# Nanobody variants against the B30.2/SPRY domain of TRIM60

Our starting design was a nanobody that sat with its CDR3 loop against an aromatic-rich surface of the target, the B30.2/SPRY domain of the mouse E3 SUMO-protein ligase TRIM60. Every structure and outcome here was computed, and none was measured.

Target sequence: LSLPAQYSGLSRIIKQFQADVTFDRDTAHPQLVISEDRKSVFYKEAWPCVCASPQKFHLWPALLGCKGFDSGRQYWEVKVGDKPRWTLGVCQAHFSGDWSNQSSGFWAIGRYAENSYVTYGPLRTEFLPVVRPSKVGIFLDYELGELSFYNMNDRSLLYTFRNSFTSTLWPYFYIGTDSESLEILTHPTPD

Starting nanobody: QVQLVESGGGLVQAGGSLRLSCAASGRTFNIYVYAWFRRAPGKEREFVAAIIVRNGSTYYTDSVKGRFTISRDHAKNTVSLQMNSLRPEDTAVYYCAAADERNPRPKPSFSWGQGTRVTVSA

Folding the sequences together gives this model.
Amino acid sequence: LSLPAQYSGLSRIIKQFQADVTFDRDTAHPQLVISEDRKSVFYKEAWPCVCASPQKFHLWPALLGCKGFDSGRQYWEVKVGDKPRWTLGVCQAHFSGDWSNQSSGFWAIGRYAENSYVTYGPLRTEFLPVVRPSKVGIFLDYELGELSFYNMNDRSLLYTFRNSFTSTLWPYFYIGTDSESLEILTHPTPD
Amino acid sequence: QVQLVESGGGLVQAGGSLRLSCAASGRTFNIYVYAWFRRAPGKEREFVAAIIVRNGSTYYTDSVKGRFTISRDHAKNTVSLQMNSLRPEDTAVYYCAAADERNPRPKPSFSWGQGTRVTVSA
Repeated sequence: LSLPAQYSGLSRIIKQFQADVTFDRDTAHPQLVISEDRKSVFYKEAWPCVCASPQKFHLWPALLGCKGFDSGRQYWEVKVGDKPRWTLGVCQAHFSGDWSNQSSGFWAIGRYAENSYVTYGPLRTEFLPVVRPSKVGIFLDYELGELSFYNMNDRSLLYTFRNSFTSTLWPYFYIGTDSESLEILTHPTPD
Repeated sequence: QVQLVESGGGLVQAGGSLRLSCAASGRTFNIYVYAWFRRAPGKEREFVAAIIVRNGSTYYTDSVKGRFTISRDHAKNTVSLQMNSLRPEDTAVYYCAAADERNPRPKPSFSWGQGTRVTVSA
């Protein structure tokens, strides 16, 4: 068991804690197109006719998940494919129209260039995965205060944030402007 | 680091027009969005208009739609705000702002200009 703790432990995490995360149309940037089942999203170059809303991201091609978490353990998995830019994680609280203030907590990792990966927490740091991730597993243990990211191509740990969480955490997705889709994956639960 | 310098402010009668300009210099290659904000005396900055660099999409706060037009001159690396049908309520210091794709946080982290004053008299 000691050898593949990350492998066997991760399989148990998926089996026991997989959350039904879906994309929230009400927070989505207007140029994002979300599938009918709310599991796929892509950026559309054509500008839609859309009304402003206080809940929507207007400047970033980003959106939240439909459900926030304030307890327990949740796993979700995202296919990022070959996208040149993406950011995945969680953020605290609702966004207001006050664009001059960055007071909300944010814990995420992402790709911002072909060979450049970044963590976004209290500090911004850079890292380079051994195997390029095309699928990322995300595990939140709210009570333990851990948010872990796994490269699902080789099941290795990419990064873990440790923080004492005190408010609702919302899944966060930044998908860039490259029109390739970002997908929430659902693993079959065992019988 | 990007530097932003606004110009074109001044005193104008209600119903008149002004064109604000913002020159961008320095590290501009990662800028995703340019925006105009304004601050009336005793108030917080509020969003006015934005333009997305990649595709030219524009966004406006409701109170300025149909009166203000944001545009960008690629060659001169400038952003303009054409302000028509001005009202006394538009009196404020107007700030040019830019946000960089390298920090895609939920709230954009803007770099700010120093501001240009617009006064609309009754």

Residues are numbered sequentially along each chain, rather than by an antibody scheme.

In the binder's CDR3, Pro104 lay against target Tyr120 and Tyr174, Pro106 among another group of aromatic rings, and Glu101 formed a salt bridge with target Arg85. CDR1 and CDR3 met around target Leu59 and Trp60. From CDR2, Arg54 paired with target Glu45, while the binder's framework residues Phe37 and Phe47 rested on target Trp99.

Each design was made from, and compared with, the best one so far, which we will call the reference.

## 1. Y32W + F110W

Together, Y32W + F110W outperformed the start in silico and became the reference. In CDR1, Trp32 kept tyrosine's hydrogen bond to the target's Leu59 backbone, while its packing shifted from Leu59 and Trp60 to Trp60, Pro61 and Thr177. In CDR3, Trp110 stayed on target Leu59 but left Trp99. We cannot credit either substitution alone.

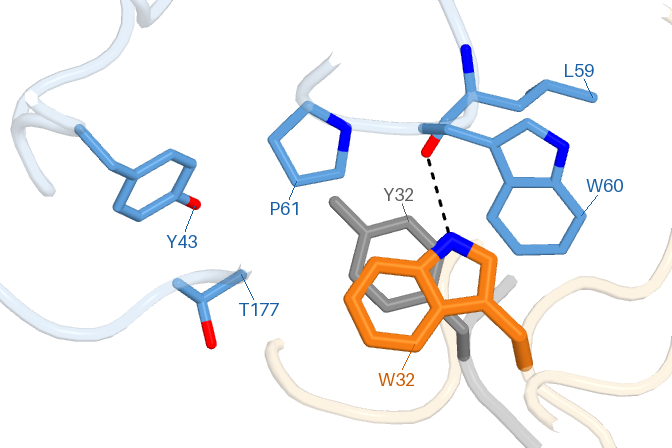
Y32W near target Leu59, Trp60, Pro61 and Thr177, with the old side chain gray, the new one orange and target residues blue. Each close-up shows one of several predicted models, with close polar atoms joined by dashes; the text follows the consensus of the predictions, so the two can differ.

## 2. P106I

With P106I, predicted binding was far weaker. This CDR3 proline had nestled among target Phe57, Cys91, Phe106 and Tyr172; with isoleucine, the binder could not be placed reliably. Hydrophobicity alone was apparently insufficient.

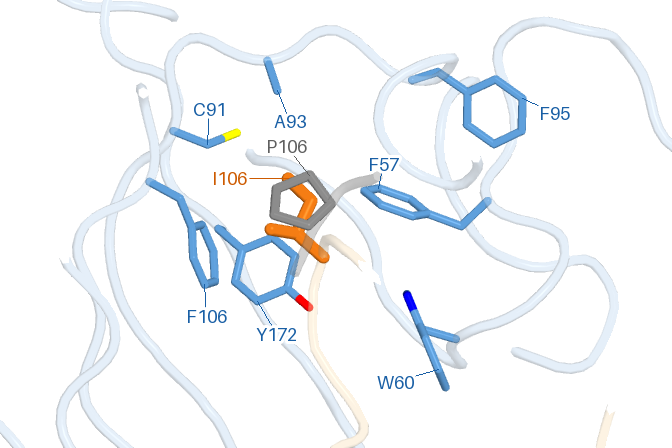
P106I among target Phe57, Cys91, Phe106 and Tyr172.

## 3. P106L

P106L gave a much poorer predicted binder, again without a dependable pose. Moving the side chain's branch point had not helped, which suggests that the target's aromatic cluster suited proline's compact ring, its constrained backbone, or both.

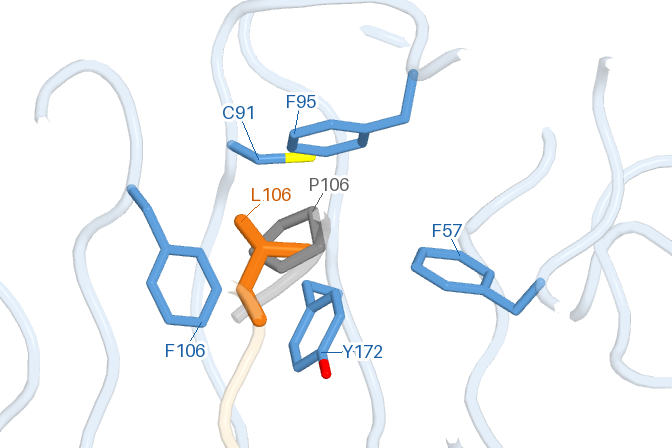
P106L beside target Phe57, Phe95, Phe106 and Tyr172.

## 4. P108G

P108G was predicted to be very harmful. Binder Pro108 had touched target Leu59, Trp60 and Asp98, and the glycine design had no trustworthy placement. Glycine removes the ring and frees the backbone, so it may have cost CDR3 both packing and shape.

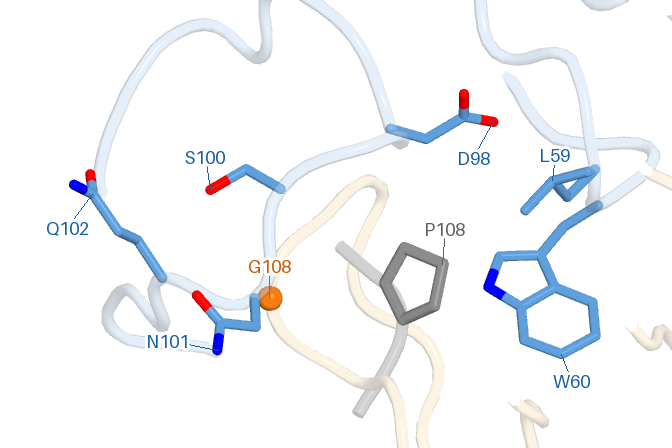
P108G laid onto the earlier design's pose, near target Leu59, Trp60 and Asp98.

## 5. R54K

R54K was predicted to be harmless but offered no clear gain, so the reference kept arginine. In CDR2, lysine preserved the salt bridge to target Glu45 and hydrogen-bonded to Thr177, where arginine had rested. Either positive side chain seemed to serve.

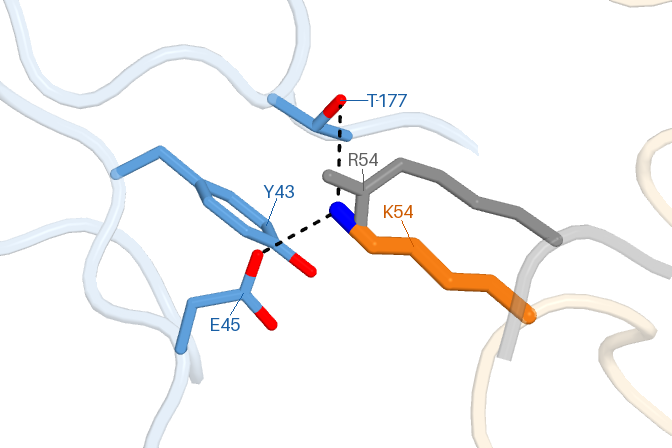
R54K with target Tyr43, Glu45 and Thr177.

## 6. R54Q

The R54Q design underperformed in silico. Neutral glutamine touched and hydrogen-bonded to target Thr177 but lost the salt bridge to Glu45. Hydrogen bonds gained elsewhere, from binder Asn55 to target Tyr43 and from binder Tyr59 to target His29 and the His58 backbone, did not compensate. Taken with lysine, this points to the charge as what mattered.

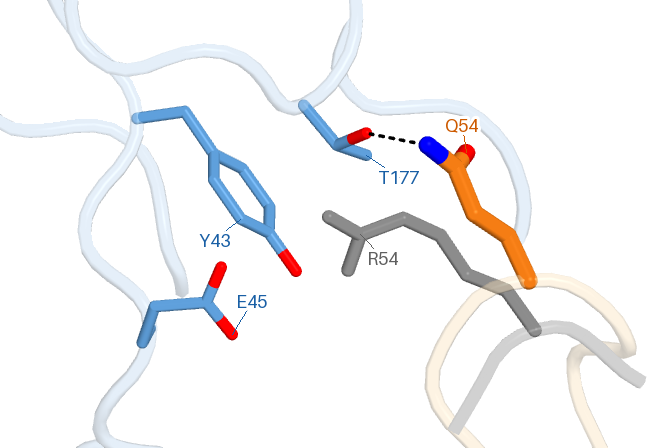
R54Q with target Tyr43, Glu45 and Thr177.

## 7. K107F

Predicted binding was weaker with K107F. In CDR3, Lys107 had only grazed target Ser96, Gly97, Ser100 and Gln102. Phenylalanine lay against target Phe95 and Ser104, and binder Tyr59 gained a hydrogen bond to the target's His58 backbone. These added contacts do not explain the decline.

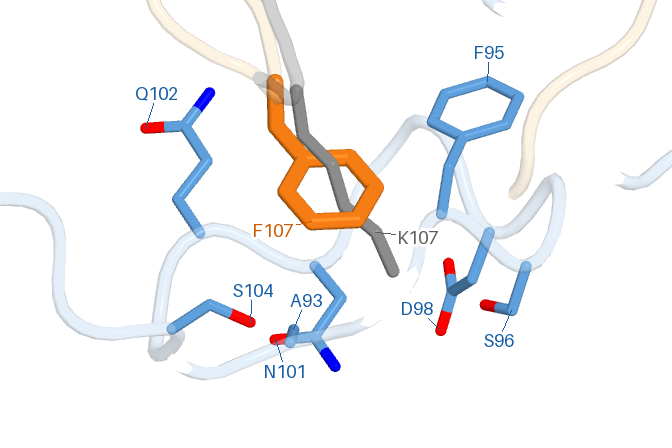
K107F near target Phe95, Gln102 and Ser104.

## 8. R54T + P104F

R54T + P104F underperformed by a wide margin in silico, leaving the binder's position uncertain. Threonine removed the charge facing target Glu45. Phenylalanine replaced a proline that had fitted against target Tyr120 and Tyr174, its backbone hydrogen-bonded to Tyr172. Either substitution, or both, could have been responsible.

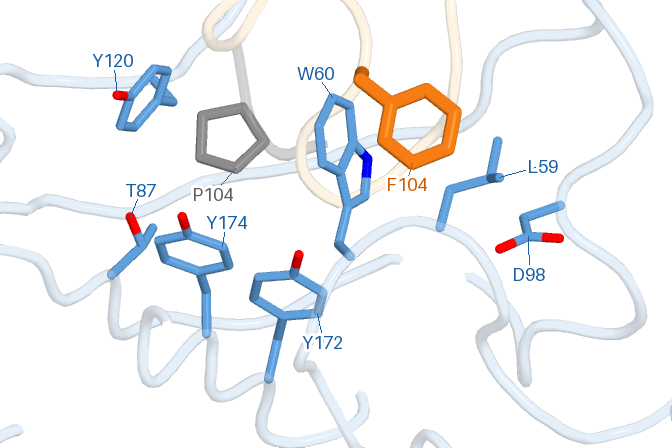
P104F laid onto the earlier design's pose, near target Tyr120, Tyr172 and Tyr174.

## 9. W32F + R102K

W32F + R102K made a poorer predicted binder, with no reliable pose to inspect. Binder Trp32 had hydrogen-bonded to the target's Leu59 backbone, which a phenylalanine side chain cannot do. Binder Arg102 had bonded to target Tyr120 through its backbone, as lysine also could. Chemistry therefore casts suspicion on W32F, but this design did not isolate it.

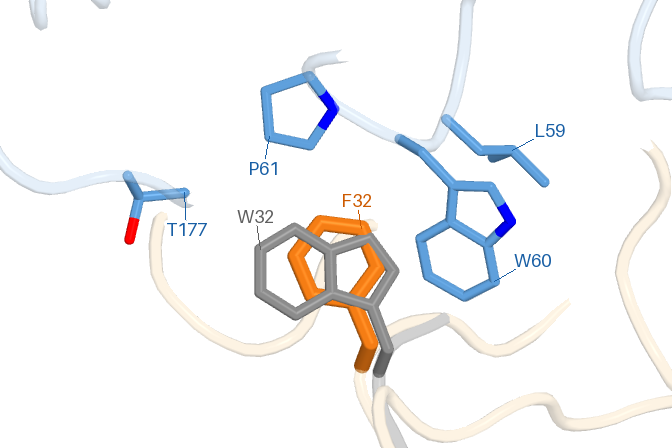
W32F beside target Leu59, Trp60, Pro61 and Thr177.

## 10. P108L

P108L left predicted binding much weaker, and the complex could not be modelled with confidence. Leucine offered ample hydrophobic surface for target Leu59 and Trp60, yet it fared like glycine. Proline's geometry was probably the missing ingredient.

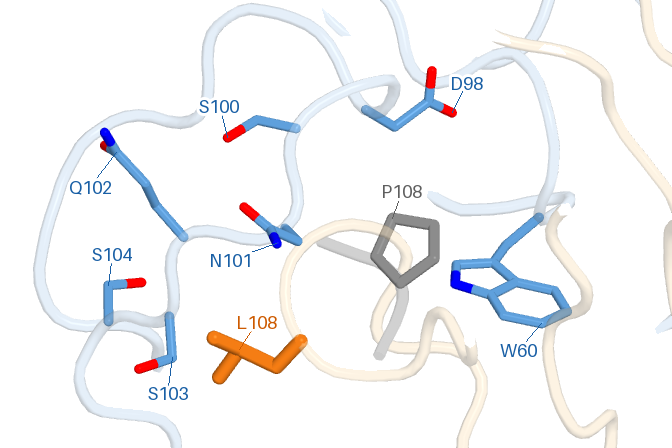
P108L laid onto the earlier design's pose, near target Trp60, Asp98 and Gln102.

## 11. Y59S

Y59S was predicted to be harmful. In CDR2, Tyr59 had brushed target Trp47 and His58, whereas serine settled against Trp47. The contacts give no clear explanation, though a small polar side chain may offer too little to these aromatic neighbours.

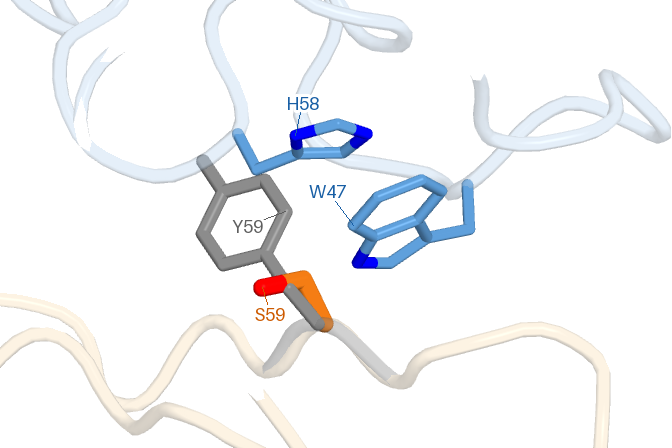
Y59S near target Trp47 and His58, with the old binder laid onto the new pose.

## 12. K107Y

K107Y underperformed the reference in silico. Tyrosine traded lysine's glancing contacts with the target loop around Ser100 for a hydrogen bond to the target's His58 backbone. Both aromatic replacements had now added contacts without benefit, hinting that a bulky ring was awkward here.

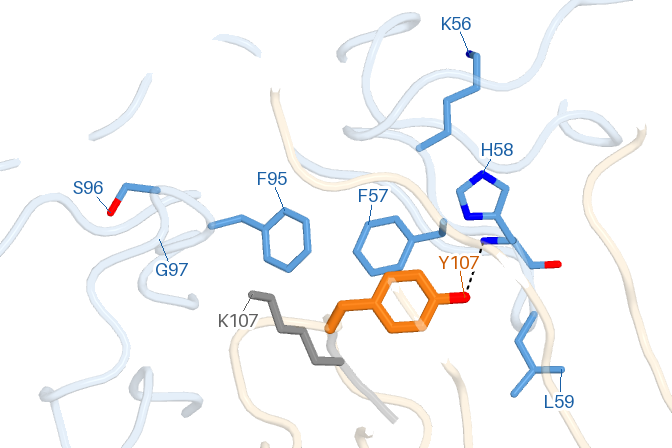
K107Y near target His58, Phe95 and Ser96.

## 13. R102W

Predicted binding was about the same with R102W, and the reference stood. Tryptophan retained the binder's backbone hydrogen bond to target Tyr120 and added packing against Tyr112. Tolerance of such a different residue suggests that this position worked mainly through its backbone.

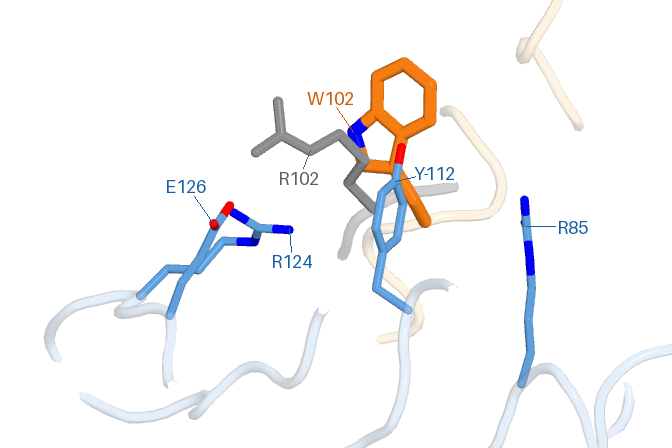
R102W beside target Arg85, Tyr112 and Arg124.

## 14. Y59M

Y59M produced a better predicted binder and was carried forward. Where tyrosine had skimmed target Trp47 and His58, methionine packed against His58 and Trp99. Its flexible, nonpolar chain may have reached a surface that tyrosine was too rigid, and serine too short, to fit.

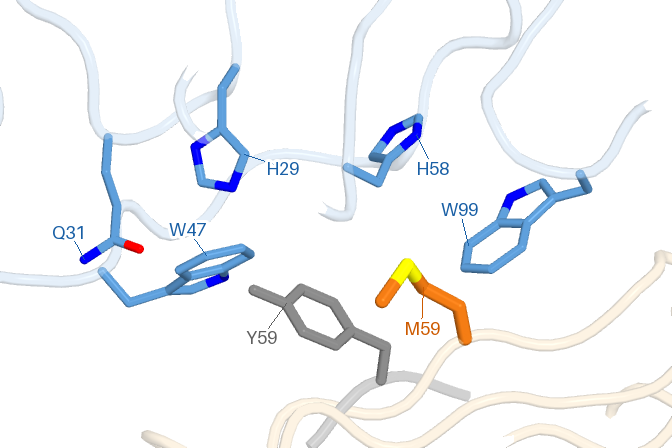
Y59M with target Trp47, His58 and Trp99.

## 15. K107S

With K107S, predicted binding was stronger, and this design became the reference. In the preceding reference, binder Lys107 had touched and hydrogen-bonded to target Ser100; serine made only faint contact with Gly97, Ser100 and Gln102. Recalling phenylalanine and tyrosine, we might infer that a small residue let the flanking prolines sit more comfortably.

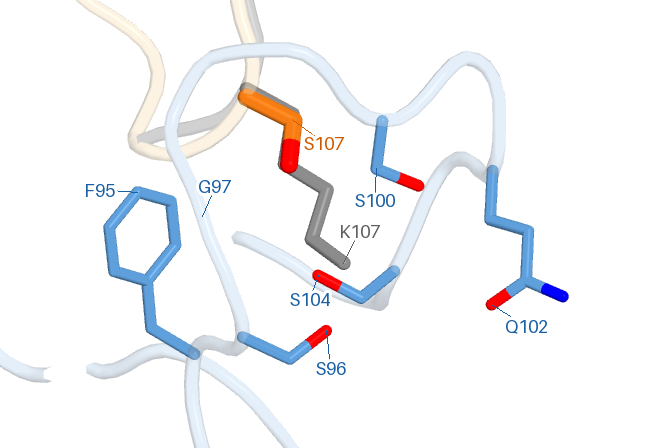
K107S near target Gly97, Ser100 and Gln102.

## 16. P108R

P108R greatly underperformed in silico and yielded no credible pose. Proline's neighbours on the target included Asp98 as well as Leu59 and Trp60, but a positive charge near that acid evidently could not replace the ring. Tiny, hydrophobic and charged substitutes had all fared alike.

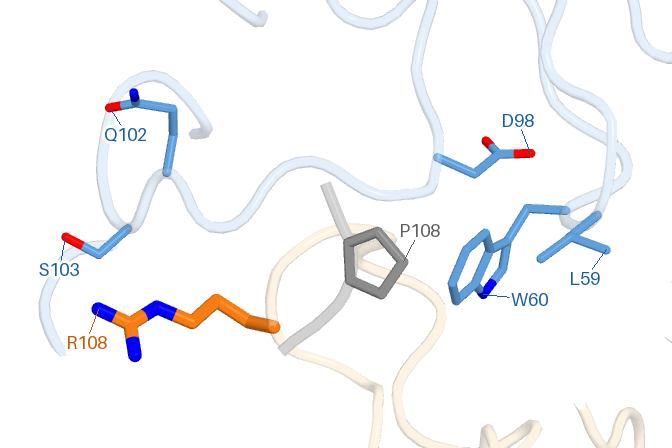
P108R laid onto the earlier design's pose, near target Leu59, Trp60 and Asp98.

## 17. V33A

V33A was predicted to be helpful and was kept. In CDR1, valine had rested on target Leu59, which alanine scarcely reached, and binder Pro108 lost its contact with target Trp60. Those losses do not account for the gain, although relief of crowding is one possibility.

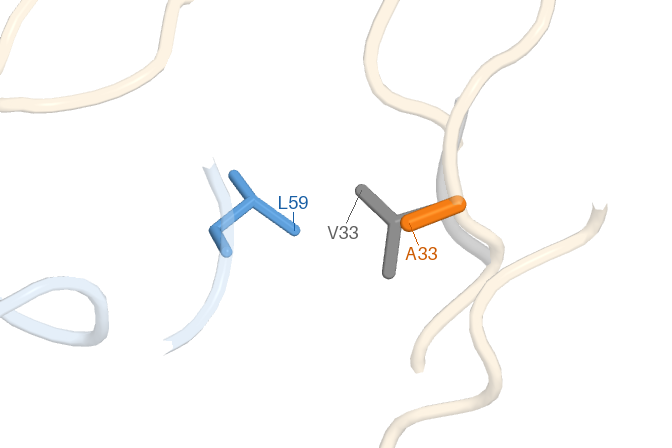
V33A beside target Leu59.

## The resulting design

The best design overall carried Y32W + V33A + Y59M + K107S + F110W. It far outperformed the start in silico, and its interface was modelled with confidence.

Final nanobody: QVQLVESGGGLVQAGGSLRLSCAASGRTFNIWAYAWFRRAPGKEREFVAAIIVRNGSTMYTDSVKGRFTISRDHAKNTVSLQMNSLRPEDTAVYYCAAADERNPRPSPSWSWGQGTRVTVSA

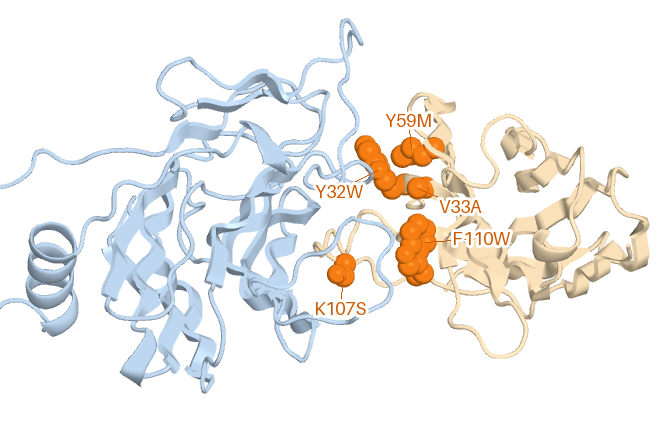
The whole final complex, with the target pale blue, the binder pale orange and side chains that differ from the start as orange spheres.

## What this target wants from a binder

The predictions favored a proline-shaped CDR3 on the target's hydrophobic surface: binder Pro106 among target Phe57, Cys91, Phe95, Phe106 and Tyr172, and binder Pro108 on target Leu59. Binder Pro104 probably belongs with them, although it was changed only in combination.

Around that core, they favored a positive residue at binder position 54 facing target Glu45, methionine at 59 against target His58 and Trp99, and small side chains at 33 and 107. Tryptophans at binder positions 32 and 110, both beside target Leu59, were favored as a pair, while position 102 accepted arginine or tryptophan.

In the binder, the predictions argued against replacing Pro106 or Pro108, neutralizing position 54, shrinking 59 to serine, or putting an aromatic ring at 107, even when that ring made new contacts.